Q: How can a helical minibinder cover a patch of strands and loops where hydrophobic side chains lie among charged and polar groups? The target is a DUF6036 domain-containing protein from Acidobacteriota.

Target: MENPFTVLSLVASVLEQQRITYVLVGSLASSMHGMYRSTADIDILADVQSEQVIPLLTALQENFYVDEHAVREAINRRQSFNAIHLNSVFKVDIFIPKSDEFSRKQIERRELRRLAPDVEQMIYVATAEDTILAKLRWYHSGGRVSNTQWTDVVGIIGASSAKLDLDYLREWAETLGLTDLLDQAFEEAKDEDRGSSGI

Starting binder: SKRQALAEFLVEVLKRTKNKAMQRELEALLNEIADDPNMSDEELREILRQVREIMEKHGADEEDWKMLEEVEAAFA

Modelled complex:
């Protein structure tokens, strides 16, 4: 089975070569903040401009299947397109950033992190705080039922709690209407730290 | 694996085709495969059957049919 970090390495290298601003988000980003789980998807926010479409497709086509029409439609509608890695059938979902302030914050606050231990390649990853907020927003908009999104949030809090900017989290949770969920996630992370999740 | 063989075949047809309707239908099947890394052999055989129907419907060319026959042999 192909390693998702190998696929991520290829896509990130192309985006950087094309000077496209990007950030890793979603489940793989949460794994890099301490709650690893197997995932079939790589999710990237990438600010792809219309002028970059042809160079991007040319650079991707050797290793990925990508439809030009889907890319142009994603840009026009600020939605997403996918790139499917030819040798592993891993799907990379590439999201065009929304114009709202939180989407801009995720990109502005992005961090460089090693792709993997003992690997020199650095990639841009969403902060632990922004990953928590994005997953809580997805959890809320999905009806507050996704165990996977919730477990990821609690896992990041447990792994990162001493380093998290709590004022930033609270400010944005209020702005996004997620304060109750943020409080619940912190309470659950405390309970797990005393019990089973601590080892 | 059968999953990877079917996906590789679909990508090769998609890179070759100029038929937009066939492209859309085959892309949908490729995405189904990509979304389920644990897809069963029975589910993959059903996708293979649908691929054949789509290719018949849109008149896929001789090279596409030759590639499909190779994939079908791998499912035997």
């Amino acid at each position: 089975m192909e390693n998702p970090f190998t696929v991520l390495s290829l896509v990130a290298s192309v985006l950087e070569q094309q000077r496209i601003t990007y950030v890793l988000v979603g489940s793989l980003a949460s794994s890099m903040h301490g709650m690893y789980r197997s995932t079939a998807d790589i999710d990237i926010l990438a600010d792809v401009q219309s002028e970059q479409v042809i160079p991007l497709l040319t650079a991707l086509q050797e290793n990925f299947y990508v439809d030009e029409h889907a890319v142009r439609e994603a840009i026009n509608r600020r939605q997403s397109f996918n790139a499917i890695h030819l040798n592993s059938v891993f799907k990379v979902d590439i999201f065009i950033p929304k114009s709202d302030e939180f989407s801009r914050k995720q990109i502005e606050r992005r961090e460089l992190r090693r792709l993997a231990p003992d690997v020199e390649q650095m990639i841009y990853v969403a902060t632990a705080e922004d990953t928590i907020l994005a997953k809580l927003r997805w959890y809320h908009s999905g009806g507050r039922v996704s165990n996977t999104q919730w477990t990821d949030v609690v896992g990041i809090i447990g792994a990162s709690s001493a380093k998290l900017d709590l004022d930033y989290l609270r400010e944005w949770a209020e702005t996004l209407g997620l304060t109750d969920l943020l409080d619940q996630a912190f309470e659950e992370a405390k309970d797990e730290d005393r019990g089973s999740s601590g080892i | 694996s059968k999953r990877q063989a079917l996906a590789e075949f679909l990508v090769e047809v998609l890179k070759r085709t100029k038929n937009k309707a066939m492209q859309r239908e085959l892309e949908a099947l490729l995405n189904e495969i990509a979304d389920d890394p644990n897809m069963s052999d029975e589910e993959l055989r059903e996708i293979l059957r649908q691929v054949r129907e789509i290719m018949e419907k849109h008149g896929a060319d001789e090279e596409d049919w030759k590639m499909l026959e190779e994939v079908e042999a791998a499912f035997a």

A: It has to bury nonpolar surface without leaving polar groups short of partners. All structures and outcomes here are computed predictions, and none is an experimental measurement.

Q: Each candidate modifies the baseline, the best design so far. Binder E27, in helix 2, rests against and hydrogen-bonds to target Y65, near target D67. What does E27→F do?

A: It is predicted to be neutral and is not kept. The ring lies against both target residues. Relief of charge repulsion may offset the lost hydrogen bond.

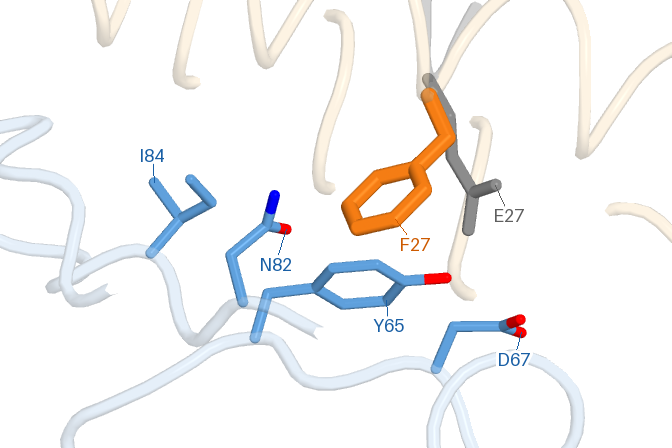
E27→F, with the old side chain gray, the new one orange, and target Y65, D67, N82 and I84 blue. The close-ups each come from a single predicted structure, whose polar contacts are dashed; the text follows the consensus of the predictions, so the two can differ.

Q: In helix 1, binder E8 grazes target L86 and N87, while binder L14 meets target Y65. What about E8→M with L14→Y?

A: The calculation disfavors the pair and finds no reliable pose. Tyrosine may crowd target Y65, but either substitution could be responsible.

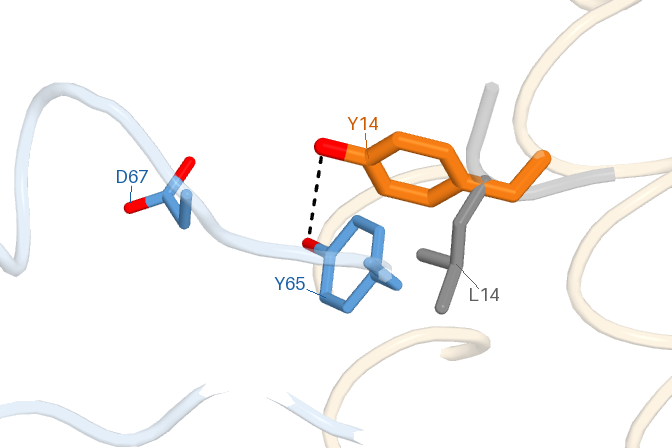
L14→Y beside target Y65 and D67.

Q: And N31→E with A34→I, in helix 2? The asparagine hydrogen-bonds to target N82, and the alanine touches target I84 and K91.

A: This candidate comes out behind in the prediction, with its placement uncertain. Isoleucine may be too bulky, or glutamate may replace the neutral amide poorly.

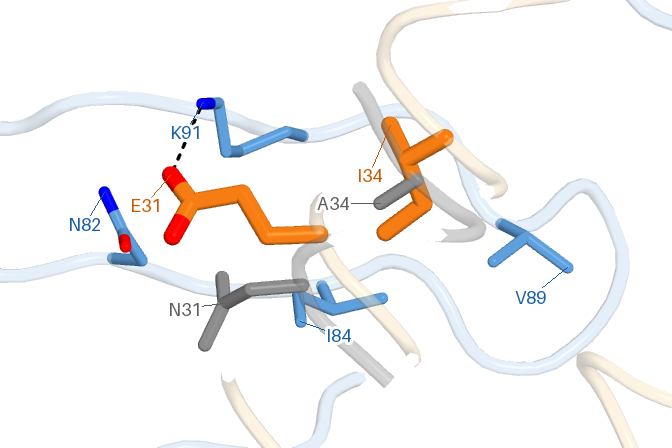
N31→E and A34→I with target N82, I84, V89 and K91.

Q: Binder I33, also in helix 2, only brushes target V89. Does I33→L matter?

A: The prediction is essentially unchanged, so the baseline stays. Leucine is just as peripheral, which probably explains this, although binder R3 gains a hydrogen bond to the backbone of target V89.

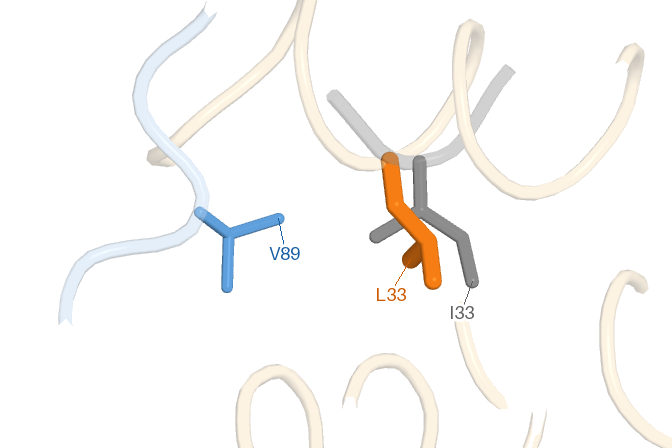
I33→L near target V89.

Q: Binder Q23, in helix 2, hydrogen-bonds to target D67. How does Q23→K fare?

A: The modelled interface improves, and K23 joins the baseline. Lysine forms a salt bridge with target D67, so complementary charge is the likely reason. Binder R3 also gains hydrogen bonds to the target backbone at S88 and V89.

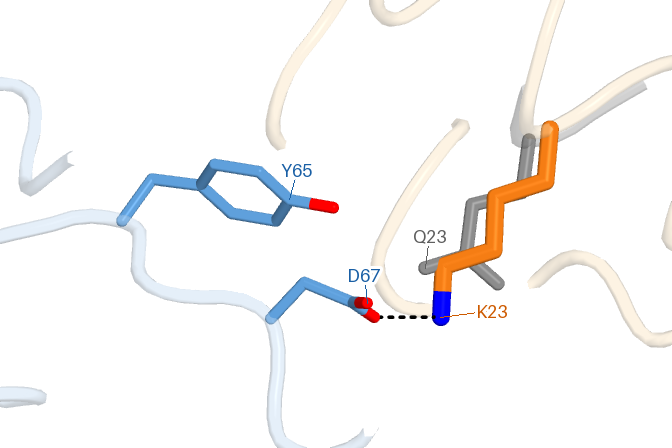
Q23→K with target Y65 and D67.

Q: Besides making those bonds, binder R3 in helix 1 leans on target V89, while binder A34 touches target I84. What of R3→Y with A34→I?

A: That is a far poorer predicted binder, without a dependable pose. Tyrosine probably cannot reproduce arginine's backbone bonds, and isoleucine may again crowd the interface.

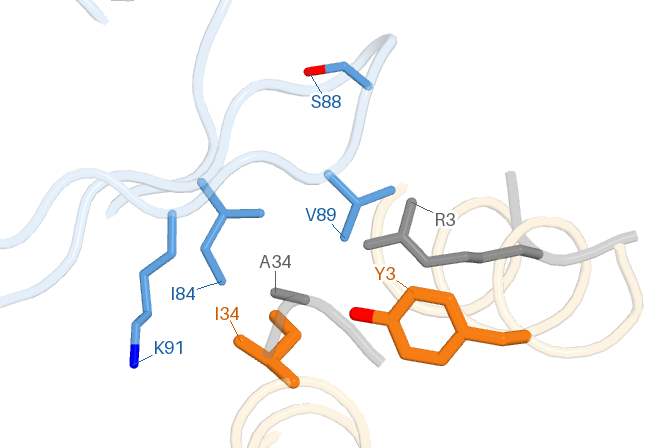
R3→Y and A34→I with target I84, S88, V89 and K91.

Q: Neighboring binder Q4 hydrogen-bonds to the backbone of target N87. Suppose R3→Q comes with Q4→A?

A: The calculation strongly disfavors it and cannot place the binder confidently. Shortening both side chains plausibly loosens their hold on the target backbone.

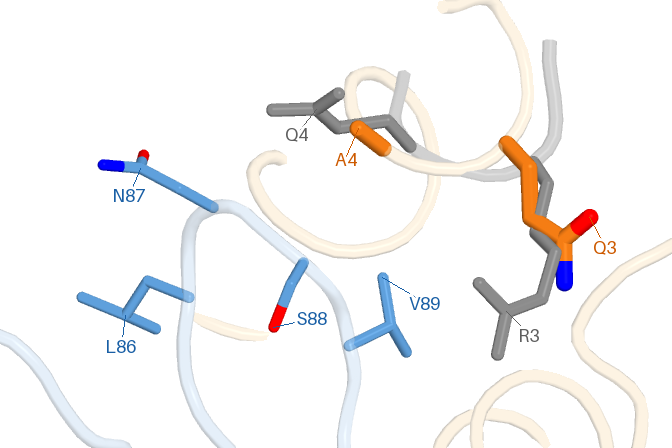
R3→Q and Q4→A with target L86, N87, S88 and V89.

Q: Binder E27 still sits against target Y65 and near D67, while binder I54, in helix 3, has no consistent target contact. What about E27→Y with I54→V?

A: The pair comes out ahead in the prediction, and both carry forward. Tyrosine contacts target Y65 and D67 and hydrogen-bonds to target N82. Since phenylalanine makes no difference here, the hydroxyl may be what helps, though V54 could contribute. Binder Q4 also gains a bond to the backbone of target L86, while binder L30 loses touch with target Y65.

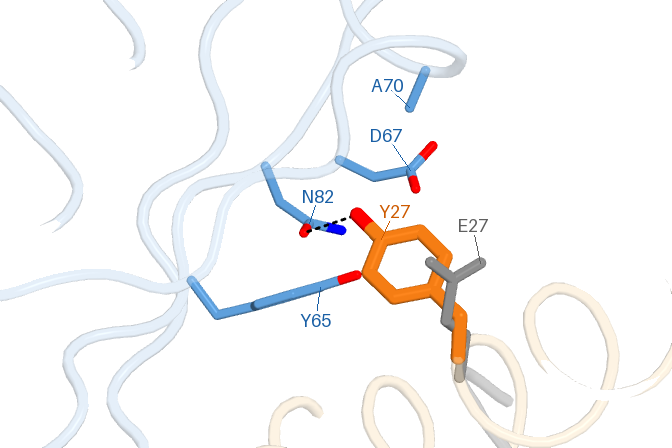
E27→Y with target Y65, D67, A70 and N82.

Q: Binder R3 now touches target V89 and bonds to its backbone, and binder L14 still meets target Y65. What follows from R3→G with L14→V?

A: The modelled interface deteriorates sharply, leaving no trustworthy pose. Glycine removes a side chain and can destabilize a helix, while valine may fall short of the target's ring.

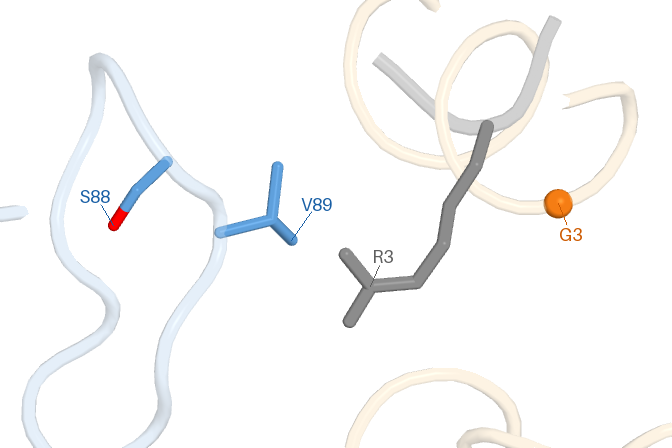
R3→G beside target S88 and V89.

Q: Consider A7→V with Y27→R. The alanine, in helix 1, nestles against target V89, and the tyrosine engages target Y65, D67 and N82.

A: Together they are predicted to be highly deleterious, and no clear binding mode emerges. Valine may not fit, and flexible arginine may be a poor stand-in for the ring.

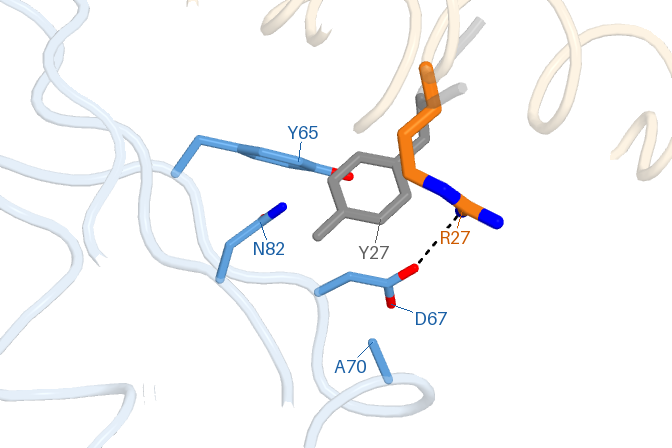
Y27→R with target Y65, D67, A70 and N82.

Q: Binder K15, in helix 1, skims target L86. What if K15→Y accompanies Y27→W, replacing that same tyrosine?

A: This candidate falls far behind in the prediction. Both new rings touch target Y65, and tryptophan also reaches target N82 and I84, but without the hydrogen bond to N82. The added packing may not repay that loss.

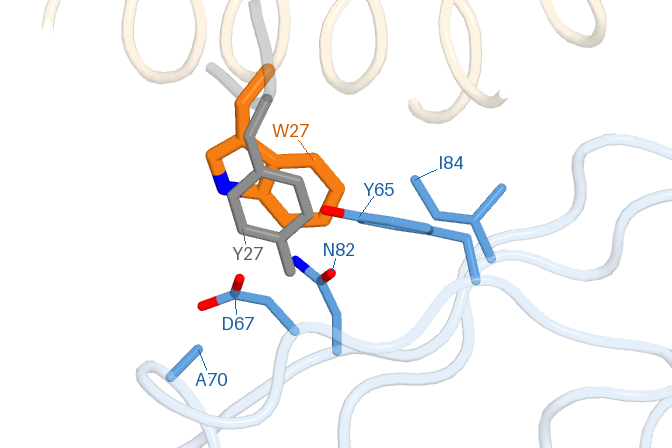
Y27→W with target Y65, D67, A70, N82 and I84.

Q: And Y27→W with Q4→E? The glutamine currently bonds to the target backbone at L86 and N87.

A: The result is a much poorer predicted binder. Tryptophan makes the same contacts as before, while glutamate loses the backbone bonds and only grazes target N87, S88 and V89. Its carboxylate cannot donate hydrogen bonds, which may add to the damage. Tryptophan is a shared suspect, though neither candidate isolates it.

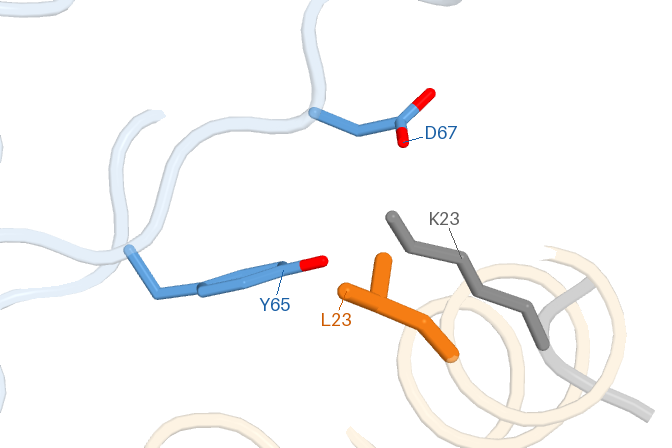
Y27→W among target Y65, D67, A70, N82 and I84.

Q: Binder K23 now only brushes target Y65 and D67, and binder D35, in helix 2, forms a salt bridge with target K91. How about K23→L with D35→N?

A: The pair is heavily disfavored by the calculation, with no settled pose. Removing two charges complementary to the target is a plausible cause.

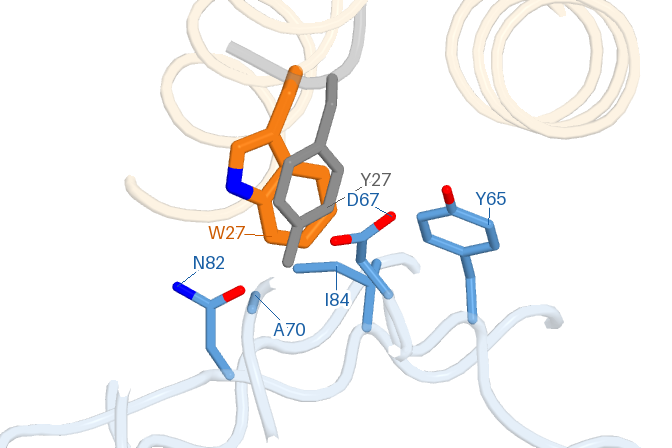
K23→L near target Y65 and D67.

Q: Binder V11, in helix 1, lies against target Y65 and L86, and binder N31 still bonds to target N82. What do V11→I and N31→L do?

A: They are predicted to be beneficial together and enter the baseline. Isoleucine keeps valine's partners, and leucine rests on target N82 without a hydrogen bond. Binder K15 gains contact with target Y65, while binder Y27 and A34 lose contact with target D67 and I84, respectively. Fuller nonpolar packing may help, but these mixed changes give no clear explanation.

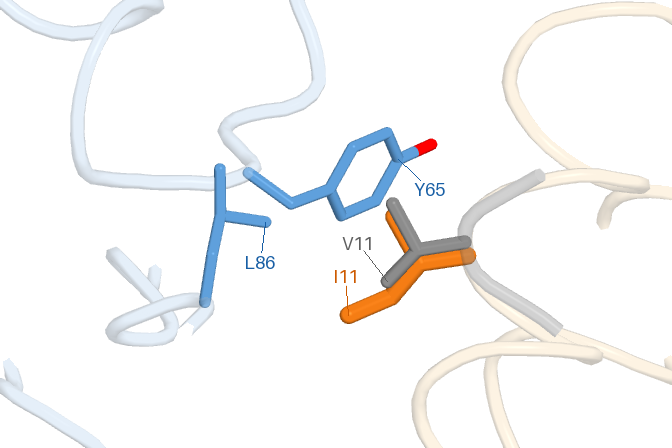
V11→I with target Y65 and L86.

Q: Binder Q4 now bonds to the target backbone only at L86, and binder E8 has no stable contact. What about Q4→R with E8→L?

A: The calculation favors this candidate, and both substitutions stay. Arginine bonds to the backbone of target L86 and N87 and lies along target N87 and V89. Leucine covers target L86, and binder L30 regains target Y65. A longer hydrogen-bond donor and an extra hydrophobic contact could each contribute.

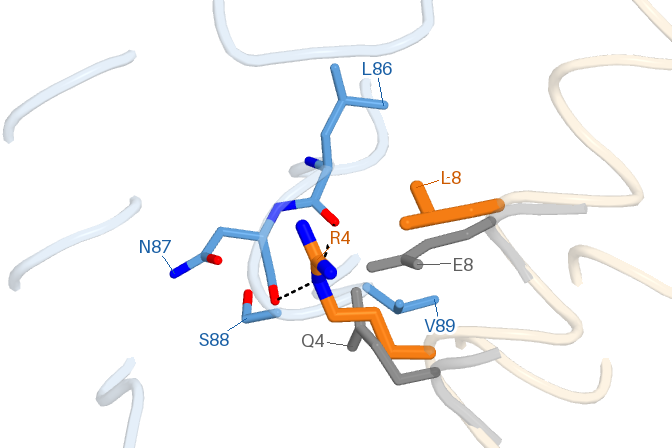
Q4→R and E8→L with target L86, N87, S88 and V89.

Q: Which design is best overall?

A: That last candidate, which carries Q4→R, E8→L, V11→I, Q23→K, E27→Y, N31→L and I54→V. It is a far better predicted binder than the start, with a confidently modelled interface.

Final binder: SKRRALALFLIEVLKRTKNKAMKRELYALLLEIADDPNMSDEELREILRQVREVMEKHGADEEDWKMLEEVEAAFA

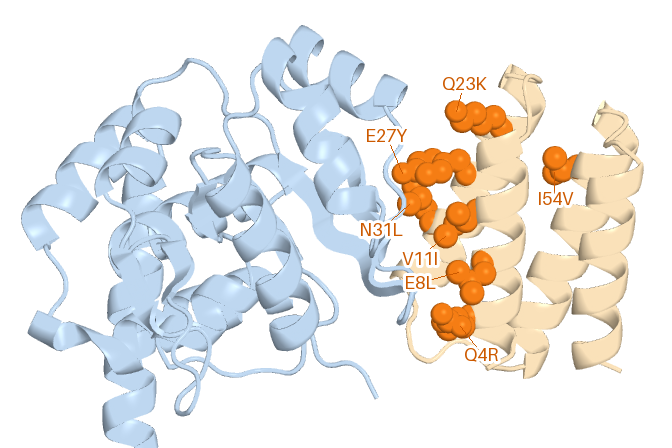
The final complex, with the target pale blue, the binder pale orange, and side chains that differ from the start as orange spheres.

Q: What does this target want from a binder?

A: The predictions favor long hydrogen-bond donors, binder R3 and R4, along the target backbone from L86 to V89. They favor nonpolar side chains at binder positions 7, 8, 11, 14 and 30, covering target Y65, I84, L86 and V89. Tyrosine suits binder position 27, with its ring on target Y65 and a hydrogen bond to target N82, which binder L31 also covers. Binder K23 and D35 supply opposite charges for target D67 and K91.

The cautions are less certain, because they come from paired substitutions. The predictions argue against replacing binder R3 or L14, enlarging A7 or A34, putting alanine or glutamate at position 4, using tryptophan or arginine at 27, and neutralizing both charges at 23 and 35.